Substitutions in a nanobody against an acetolactate synthase small subunit

A phenylalanine near the end of the target chain lies at one edge of this site, which also takes in an acidic loop, a tyrosine and a few aliphatic side chains. The target is the small subunit of acetolactate synthase from Chloroflexota, possibly one domain of it, and the binder is a nanobody. All structures and binding effects described here are predicted by computation, and none has been measured.

Target sequence: MVGMLVENYPGVLSQVIRLFSRKGYNIQSVAVDTTDNPDITRITIITYGDEMAAQFILRQLHKQVAVIAAKLLDRSSCVQRGLVMVKLASDTKEKRDEIIQVVNIFRGQIVDINQECLTVSITGDLEKIEAFIKLAEHFGILEIVQSGIVALDRGKTTIFDNN

Starting nanobody: QVQLQESGGGLVQAGGSLRLSCAVSGIILSKYFHYWYRQAPGKQRELVAIIIPSGSPLYADSAKGRFTISRDNTKNTVYLQMDNLKPEDTAVYYCNAKRRGVEYWGQGTQVTVSS

Co-folded model of the target and the binder:
């Protein structure tokens, strides 16, 4: 998982993403938004690959003029969150009741309901979201959307840590 | 022609202070991200501080609480105030200006902190 700060100007996101495409790295998740400083964008990227691939990407990011800071974010030392919304088929009372029970176990919310379907919102780390999606396949997923994953180091450590 | 010129480096005892200046010509200071980097012998160049176009400062964790970046748009100058200096702060300090994928570098100024 790679976190970075970049200058916020037109085309900067494309410039960063092209680095991954040109090196053949497959991106699992991207989350992008401004920081408390509107001139600075935070990007969080999850890629498939090992630590050597991650270190190579990090070195390439540091060569980009637009990159202010970049860091590997260790899942054991970070807090991470994403949001998923899943539209589920629920054509029987029994199926609807089972979905509601599973949503409550995941501490999720039902954000829309009718006689034919339910829309559910789950917030959590990558593992929780993946586990919910896997269970939701059993009910019949009509549509799914995810926010991507954001992450911060725990404690006082920031992205400006040279570690 | 864009030029960045550092000054204010020198020799100082541990616990002392220095103020670095970066005189800038050929650009509008407030449109650029302005950086201070440093490079010690045998080490990679590292970020010290940034002042962004809005005037807000950002600091590397190693610089927080000791160093202050500022700019004076009327003098076209960026400053780095370095307080409570340590021998580990010994390096060549570079100023840099960046905007939309274009960057300019100064030639550097030596800072030496003796114990």
């Amino acid at each position: 998982m790679v976190g970075m700060l970049v200058e916020n100007y037109p085309g900067v996101l494309s410039q960063v993403i092209r680095l991954f495409s040109r090196k053949g790295y497959n991106i699992q998740s991207v989350a992008v938004d401004t920081t408390d400083n509107p001139d600075i964008t935070r990007i969080t990227i999850i890629t498939y690959g090992d630590e050597m691939a991650a270190q190579f990407i990090l070195r390439q990011l540091h060569k980009q003029v637009a990159v202010i800071a970049a860091k590997l974010l260790d899942r054991s030392s970070c807090v991470q969150r994403g949001l998923v919304m899943v539209k589920l088929a629920s054509d029987t009372k029994e199926k609807r009741d089972e979905i509601i029970q599973v949503v409550n176990i995941f501490r999720g919310q039902i954000v829309d309901i009718n006689q034919e379907c339910l829309t559910v919102s789950i917030t959590g780390d990558l593992e929780k979201i993946e586990a919910f999606i896997k269970l939701a396949e059993h009910f019949g997923i009509l549509e799914i959307v995810q926010s991507g994953i954001v992450a911060l180091d725990r404690g006082k450590t920031t992205i400006f840590d040279n570690n | 022609q864009v030029q960045l010129q550092e000054s204010g480096g020198g020799l100082v005892q541990a616990g002392g202070s220095l103020r670095l200046s970066c005189a800038v010509s050929g650009i509008i200071l407030s449109k650029y991200f302005h950086y201070w980097y440093r490079q010690a012998p045998g080490k990679q160049r590292e970020l010290v501080a940034i002042i962004i176009p809005s005037g807000s400062p950002l600091y590397a964790d190693s610089a927080k609480g000791r160093f202050t970046i500022s700019r004076d748009n009327t003098k076209n100058t960026v400053y780095l105030q370095m307080d409570n200096l340590k021998p580990e702060d010994t390096a060549v300090y570079y100023c840099n200006a960046k905007r939309r994928g274009v960057e300019y570098w100064g030639q550097g100024t030596q800072v030496t902190v003796s114990s």

Numbering runs sequentially along each chain and follows no antibody scheme. At the start, binder F33 in CDR1 rests against target E7, D39, I40 and I68. In CDR2, binder I52 meets target N37, while binder L58 joins framework L47 against target F160. In CDR3, binder R100 lies along target Y9, and binder K98 and E103 flank target V65. Every substitution below is in the binder.

The first variant combines R100E and V102T in CDR3, and the modelled interaction is essentially unchanged. Like the arginine, E100 lies against target Y9 and hydrogen bonds through its backbone to target E7. Neither contact needs a positive charge, which may be why the reversal is tolerated. Position 102 only grazes target V65 with either side chain. The starting design remains the best design so far.

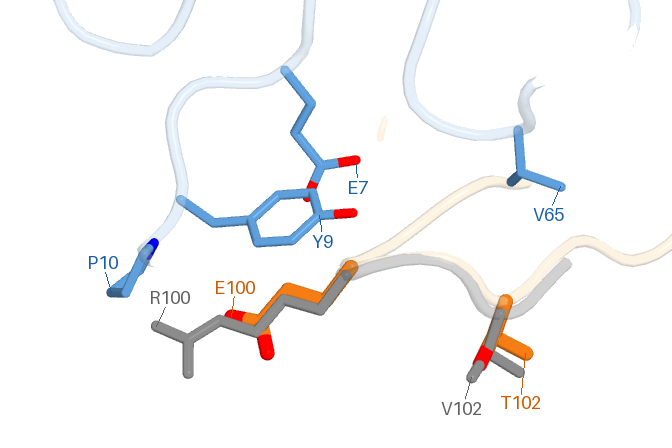
R100E and V102T near target E7, Y9, P10 and V65, with old side chains in gray, new ones in orange and target residues in blue. Dashes in these pictures mark polar contacts in a single prediction; some don't hold up in repeat predictions, and the text doesn't count them.

E103Q, also in CDR3, leaves the modelled interaction about where it was and is not kept. Glutamine leans on target V65 as glutamate does, so the contact seems to depend on their shared shape more than on charge.

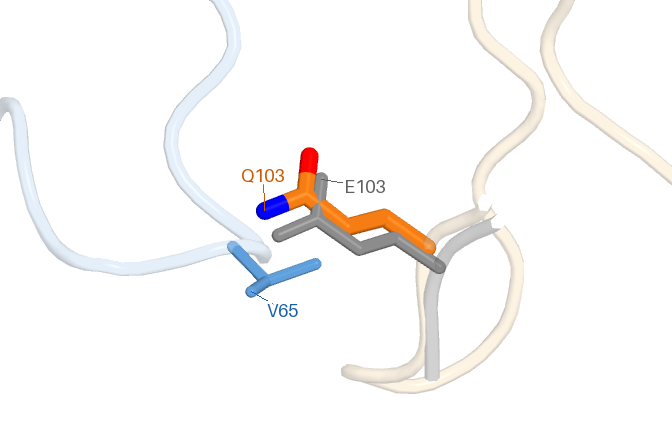
E103Q beside target V65.

With S56F in CDR2 and R100G in CDR3, the modelled interaction gets weaker. The variant has no reliable placement on the target. A large ring replaces a serine at the fringe of target N37, and glycine removes the side chain that covered target Y9. Either could be responsible, and both are dropped.

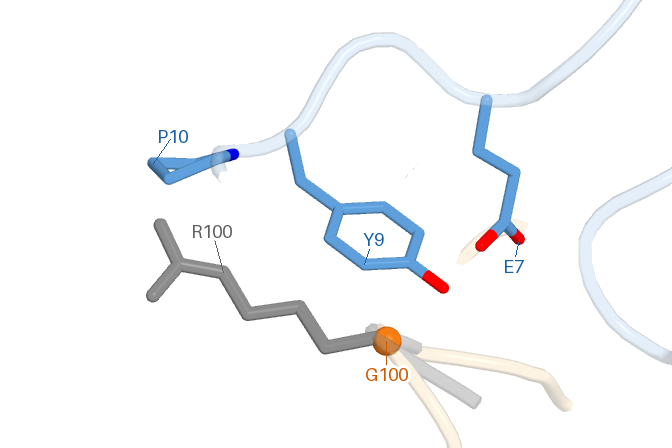
R100G with target E7, Y9 and P10, the variant laid onto the earlier design's pose.

Pairing R100E with V102I makes no real difference to the modelled interaction. E100 again preserves the contacts with target E7 and Y9, and I102 stays marginal to target V65. Binder K98 gains a hydrogen bond to the V65 backbone without evident benefit, and the starting design stays in place.

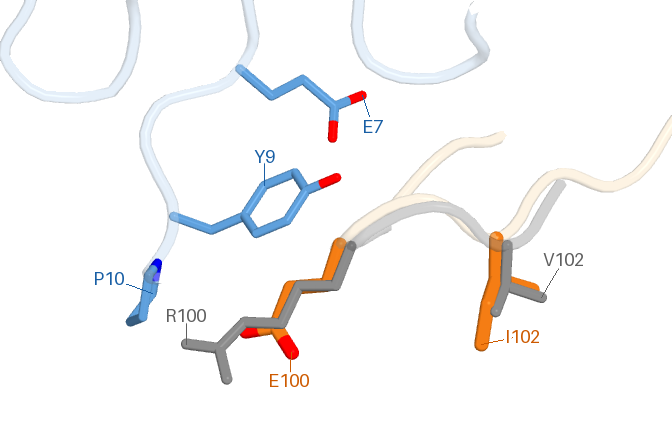
R100E and V102I, with target E7, Y9 and P10.

F33L and R100L together weaken the modelled interaction. No dependable pose emerges, so the new contacts are unknown. Leucine may be a poor replacement for the broad ring that spanned target E7, D39, I40 and I68, but the change beside target Y9 could also contribute.

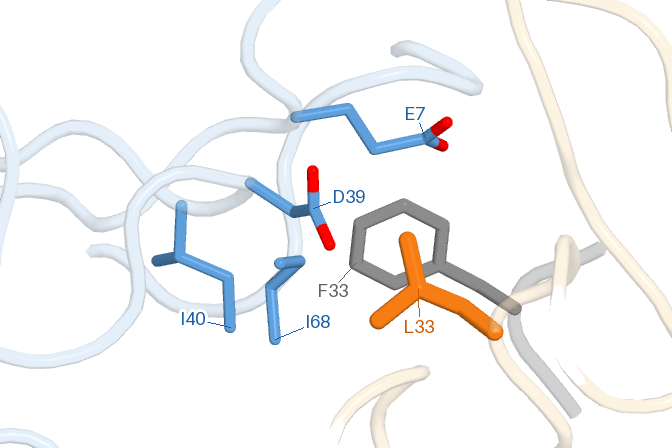
F33L among target E7, D39, I40 and I68.

The modelled interaction also gets weaker with P53V in CDR2, and the binder's position becomes uncertain. The proline only brushes target D39, so its contacts do not explain the loss. Proline restricts the backbone, and it may be holding this loop in a useful shape.

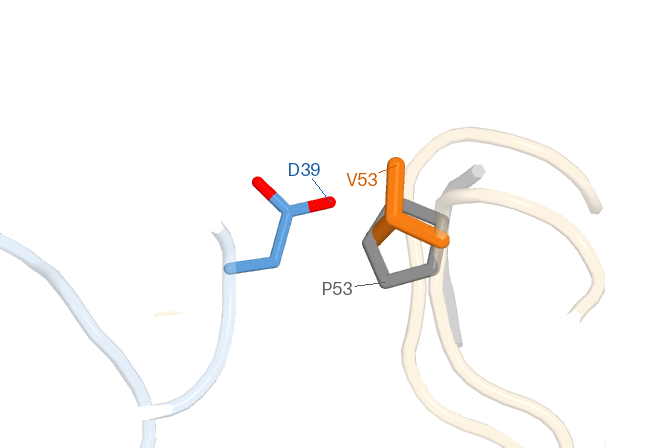
P53V next to target D39.

The next variant carries I52T and R100E, and the modelled interaction gets much stronger. Where isoleucine rested on target N37, T52 hydrogen bonds to target D39 and fits against D39 and I40. Threonine offers a hydroxyl for the carboxylate and a methyl for nonpolar contact, which suits this mixed patch. Binder P53 and the S54 backbone also engage D39, and binder Y35 forms a hydrogen bond to target E7.

E100 stays against target Y9 but loses the backbone bond to E7. Binder F33 lets go of target I40 and I68, and binder D61 loses its bond to target T158. Since R100E appeared earlier in variants with little effect, I52T is the likelier cause, though it is not tested alone. Both substitutions enter the best design so far.

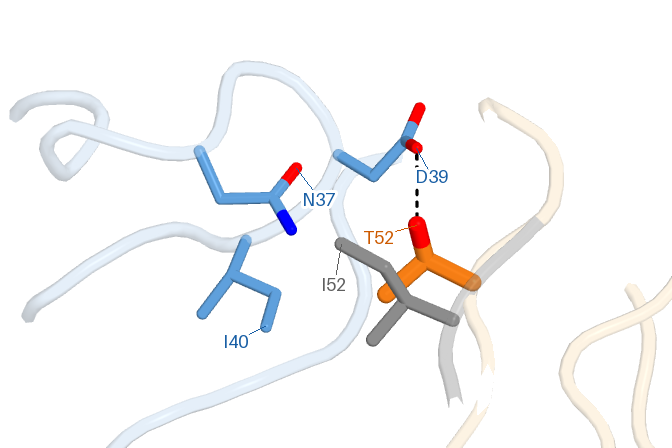
I52T with target N37, D39 and I40.

Y35Q and E100V, made on this new background, leave the modelled interaction much weaker, with no trustworthy pose. Glutamine can donate a hydrogen bond but may not reach target E7 as the tyrosine does. Valine puts a short, branched side chain where glutamate lay along target Y9. The two effects cannot be separated.

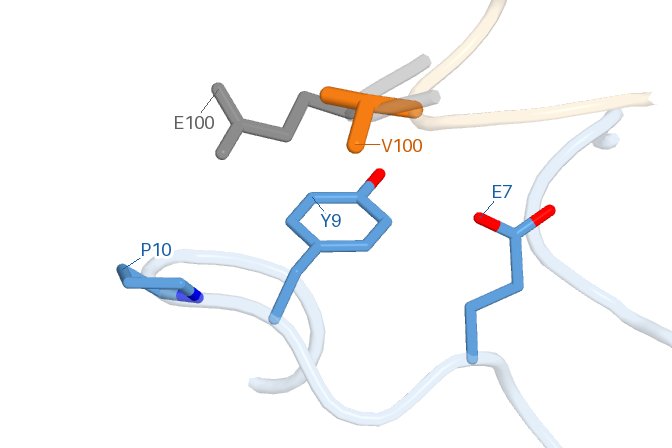
E100V near target E7, Y9 and P10.

I50P in CDR2 has little effect on the modelled interaction and is set aside. Both side chains make only glancing contact with target I68. Binder F33 regains target I40 and I68, and binder Y35 also reaches I68, but the added contact brings no clear advantage.

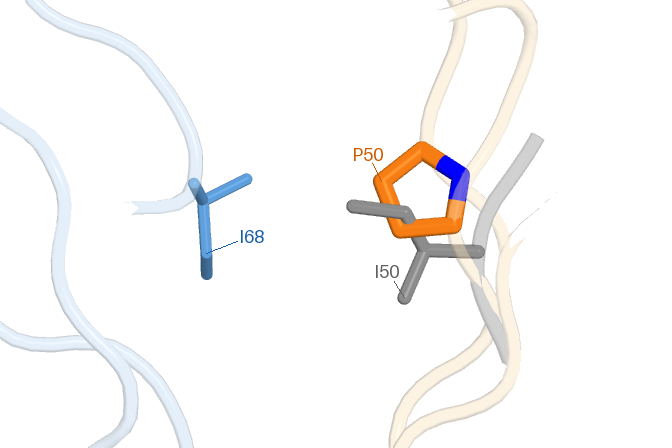
I50P beside target I68.

F33Y alone makes the modelled interaction much weaker, and the variant cannot be placed with confidence. The phenylalanine sits against target E7 and D39, and tyrosine adds only a hydroxyl. Acidic neighbours might seem to welcome that group, but the result suggests there is no room for it or no partner at a suitable angle.

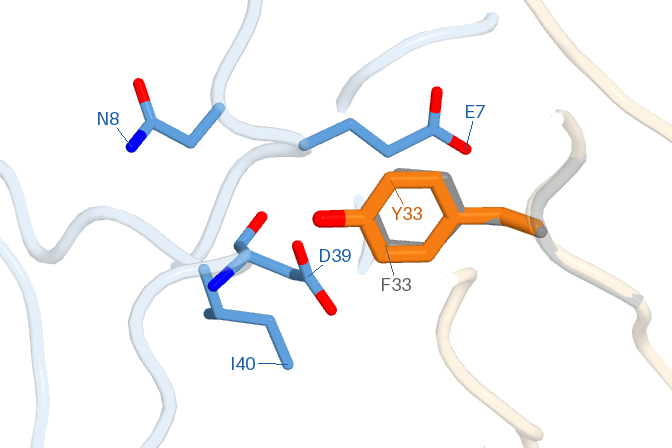
F33Y with target E7, N8, D39 and I40, the variant laid onto the earlier design's pose.

With S56G, the modelled interaction gets stronger. Position 56 remains at the edge of target N37, and the new contacts appear elsewhere: binder T52 adds a hydrogen bond to N37, and binder Y35 settles against target I68. Glycine allows backbone angles that serine disfavors and may let CDR2 fit the target loop more closely. The best design so far now carries I52T, S56G and R100E.

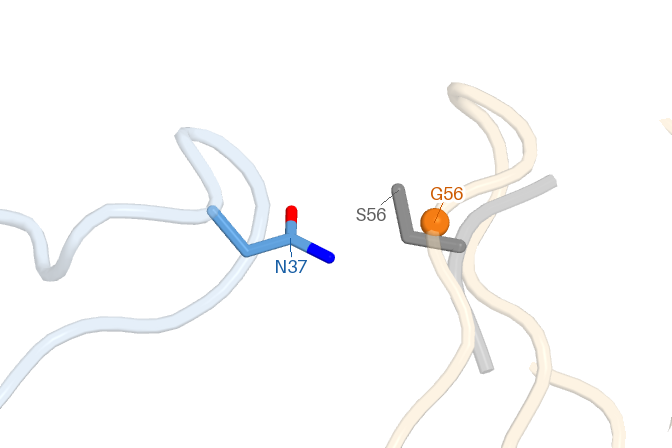
S56G next to target N37.

Combining F33T with S54N weakens the modelled interaction. T33 hardly reaches target E7 and gives up the ring's contact with target D39. N54 keeps the serine's side-chain and backbone hydrogen bonds to D39 and lies closer against it, although binder P53 loses touch with that residue. The missing ring is the more plausible cause, but the pair leaves this open.

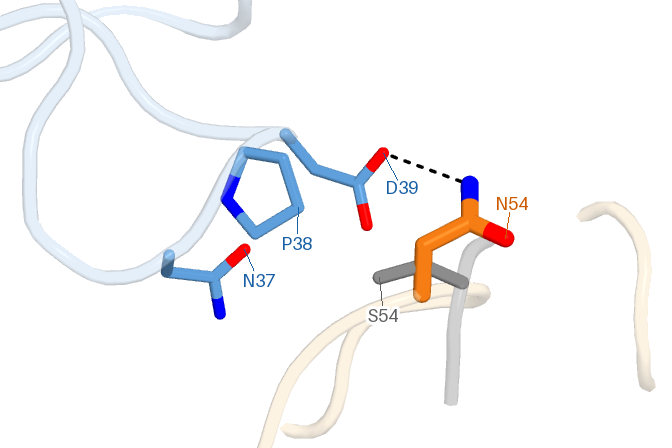
S54N with target N37, P38 and D39.

Y35S and G101V bring a large drop in the modelled interaction. Serine appears too short to replace the tyrosine, and both the hydrogen bond to target E7 and the contact with target I68 disappear. In CDR3, the backbone bond from G101 to target Y9 is also gone, and V101 only skims target V65. Each substitution removes a polar link, so both may matter.

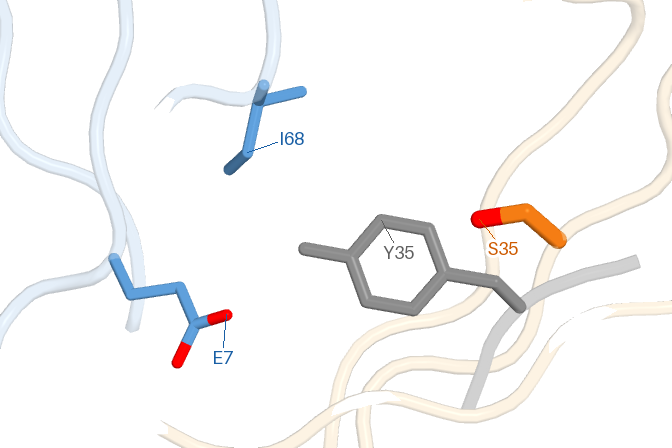
Y35S with target E7 and I68.

The modelled interaction is much weaker with Y35F and T52S, conservative as they are. F35 still meets target I68 but has no hydroxyl for target E7. S52 keeps the hydrogen bonds to target N37 and D39, yet without the methyl it loses close packing with N37 and I40. Either small group could account for the loss, and renewed contact of binder F33 with target I40 and I68 does not make up for it.

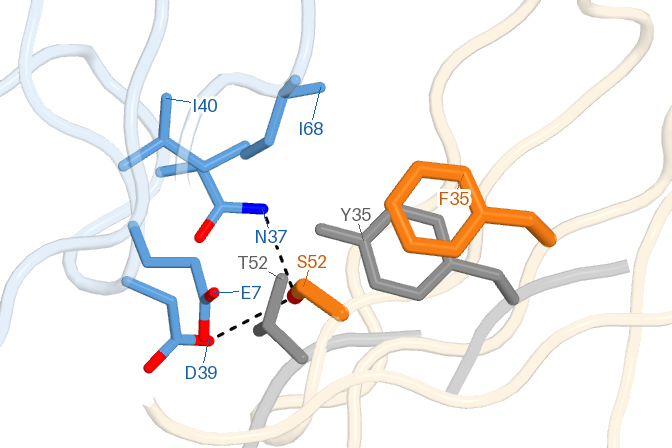
T52S and Y35F among target E7, N37, D39, I40 and I68.

For G101T with E103W, the modelled interaction again weakens sharply. W103 rests on target V65 as the glutamate did, while T101, like valine before it, loses the backbone bond to target Y9. A branched residue may be unable to follow the glycine's turn, though the bulky tryptophan could share the blame. Binder Y35 also leaves target I68, and a new salt bridge from binder K98 to target E7 does not compensate.

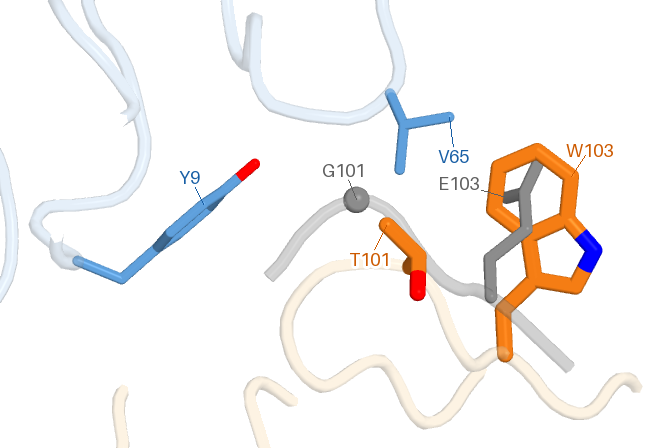
E103W and G101T near target Y9 and V65.

I50P together with L58V strengthens the modelled interaction. P50 gives up the isoleucine's contact with target I68, while the shorter V58 still meets target I40 and F160. The gains lie in between: binder S54 and the G56 backbone hydrogen bond to target N37, and binder P57 rests against target D36. The smaller residues may let CDR2 sit closer to the acidic loop. I50P alone was neutral on an earlier background, so the benefit could come from L58V or from the combination. Both join the best design so far.

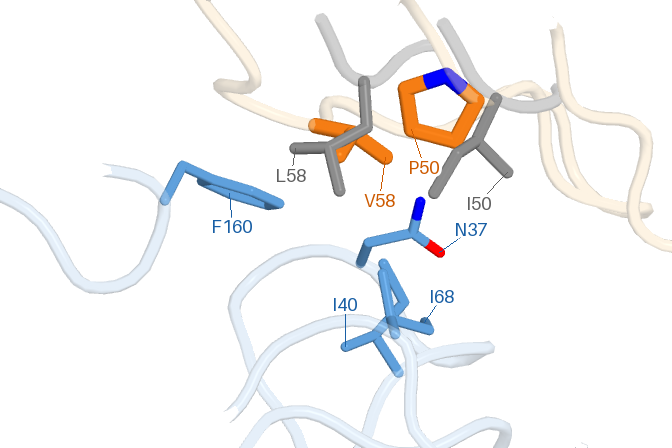
L58V and I50P with target N37, I40, I68 and F160.

A variant with F33L and P57L has a much weaker modelled interaction and no settled pose. It replaces the ring against target E7 and D39, along with a proline that touches target D36 and bonds through its backbone to N37. The result fits the earlier losses at position 33, but a loosened CDR2 could also explain it.

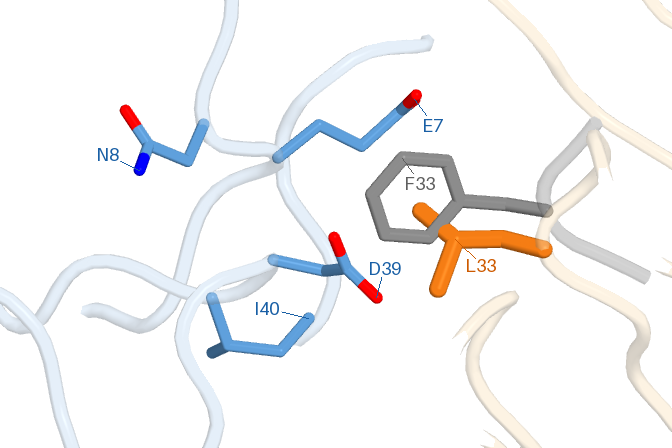
F33L with target E7, N8, D39 and I40.

G56S with K98R makes the modelled interaction much weaker. Restoring serine coincides with the loss of the hydrogen bonds from binder positions 54, 56 and 57 to target N37, and of the contact between P57 and target D36. R98 stays against target E7 and V65 but lacks the lysine's bond to the V65 backbone. The changes in CDR2 agree with the earlier benefit of glycine, although K98R may add to the loss.

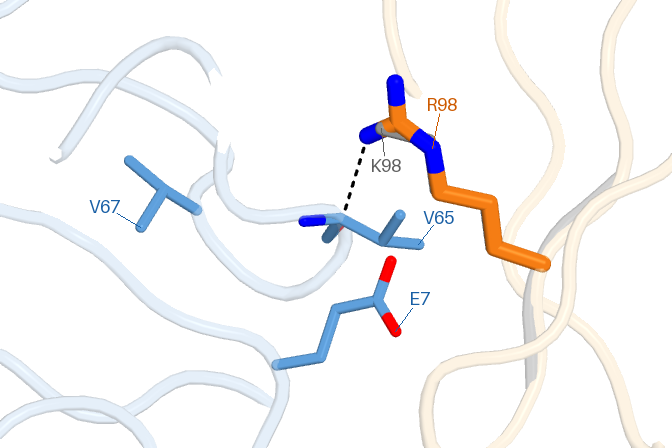
K98R near target E7, V65 and V67.

The best design overall carries I50P, I52T, S56G, L58V and R100E. Its modelled interaction is much stronger than that of the starting nanobody, and confidence in its predicted interface is moderate.

Final nanobody: QVQLQESGGGLVQAGGSLRLSCAVSGIILSKYFHYWYRQAPGKQRELVAPITPSGGPVYADSAKGRFTISRDNTKNTVYLQMDNLKPEDTAVYYCNAKREGVEYWGQGTQVTVSS

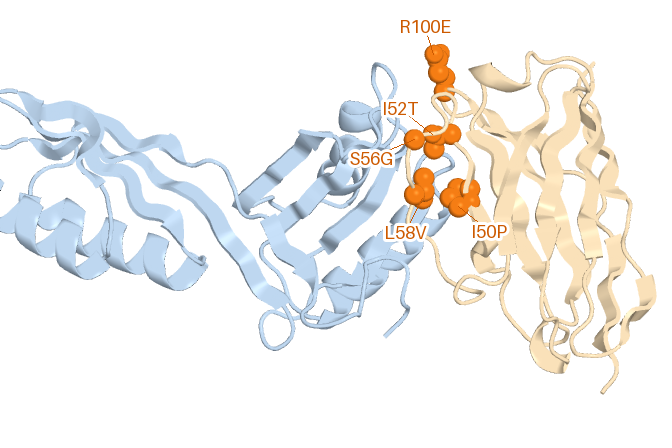
The final complex, with the target in pale blue, the binder in pale orange and the side chains that differ from the start as orange spheres.

The predictions favor a compact CDR2 that supplies hydrogen bonds to the target loop from D36 to D39. In the binder, this means threonine at 52 for target N37, D39 and I40, a small polar residue at 54, proline at 53 and glycine at 56. Binder P57 and Y59 meet target D36. Valine at 58, together with proline at 50, is favored, and V58 joins L47 and A60 as the nonpolar surface for target F160.

Around target E7, the predictions favor phenylalanine at binder position 33 and tyrosine at 35, whose hydroxyl bonds to the carboxylate. Target Y9 is best served by an unbranched side chain such as glutamate at 100 and glycine at 101, and target V65 by lysine at 98. Charge at 100 and 103 appears to matter little on the starting background. The clearest changes to avoid are a hydroxyl on F33 and the loss of P53, each unfavorable alone. Replacing Y35, branching at 101 and adding a side chain at 56 also look unfavorable, though the evidence for 35 and 101 comes only from paired substitutions.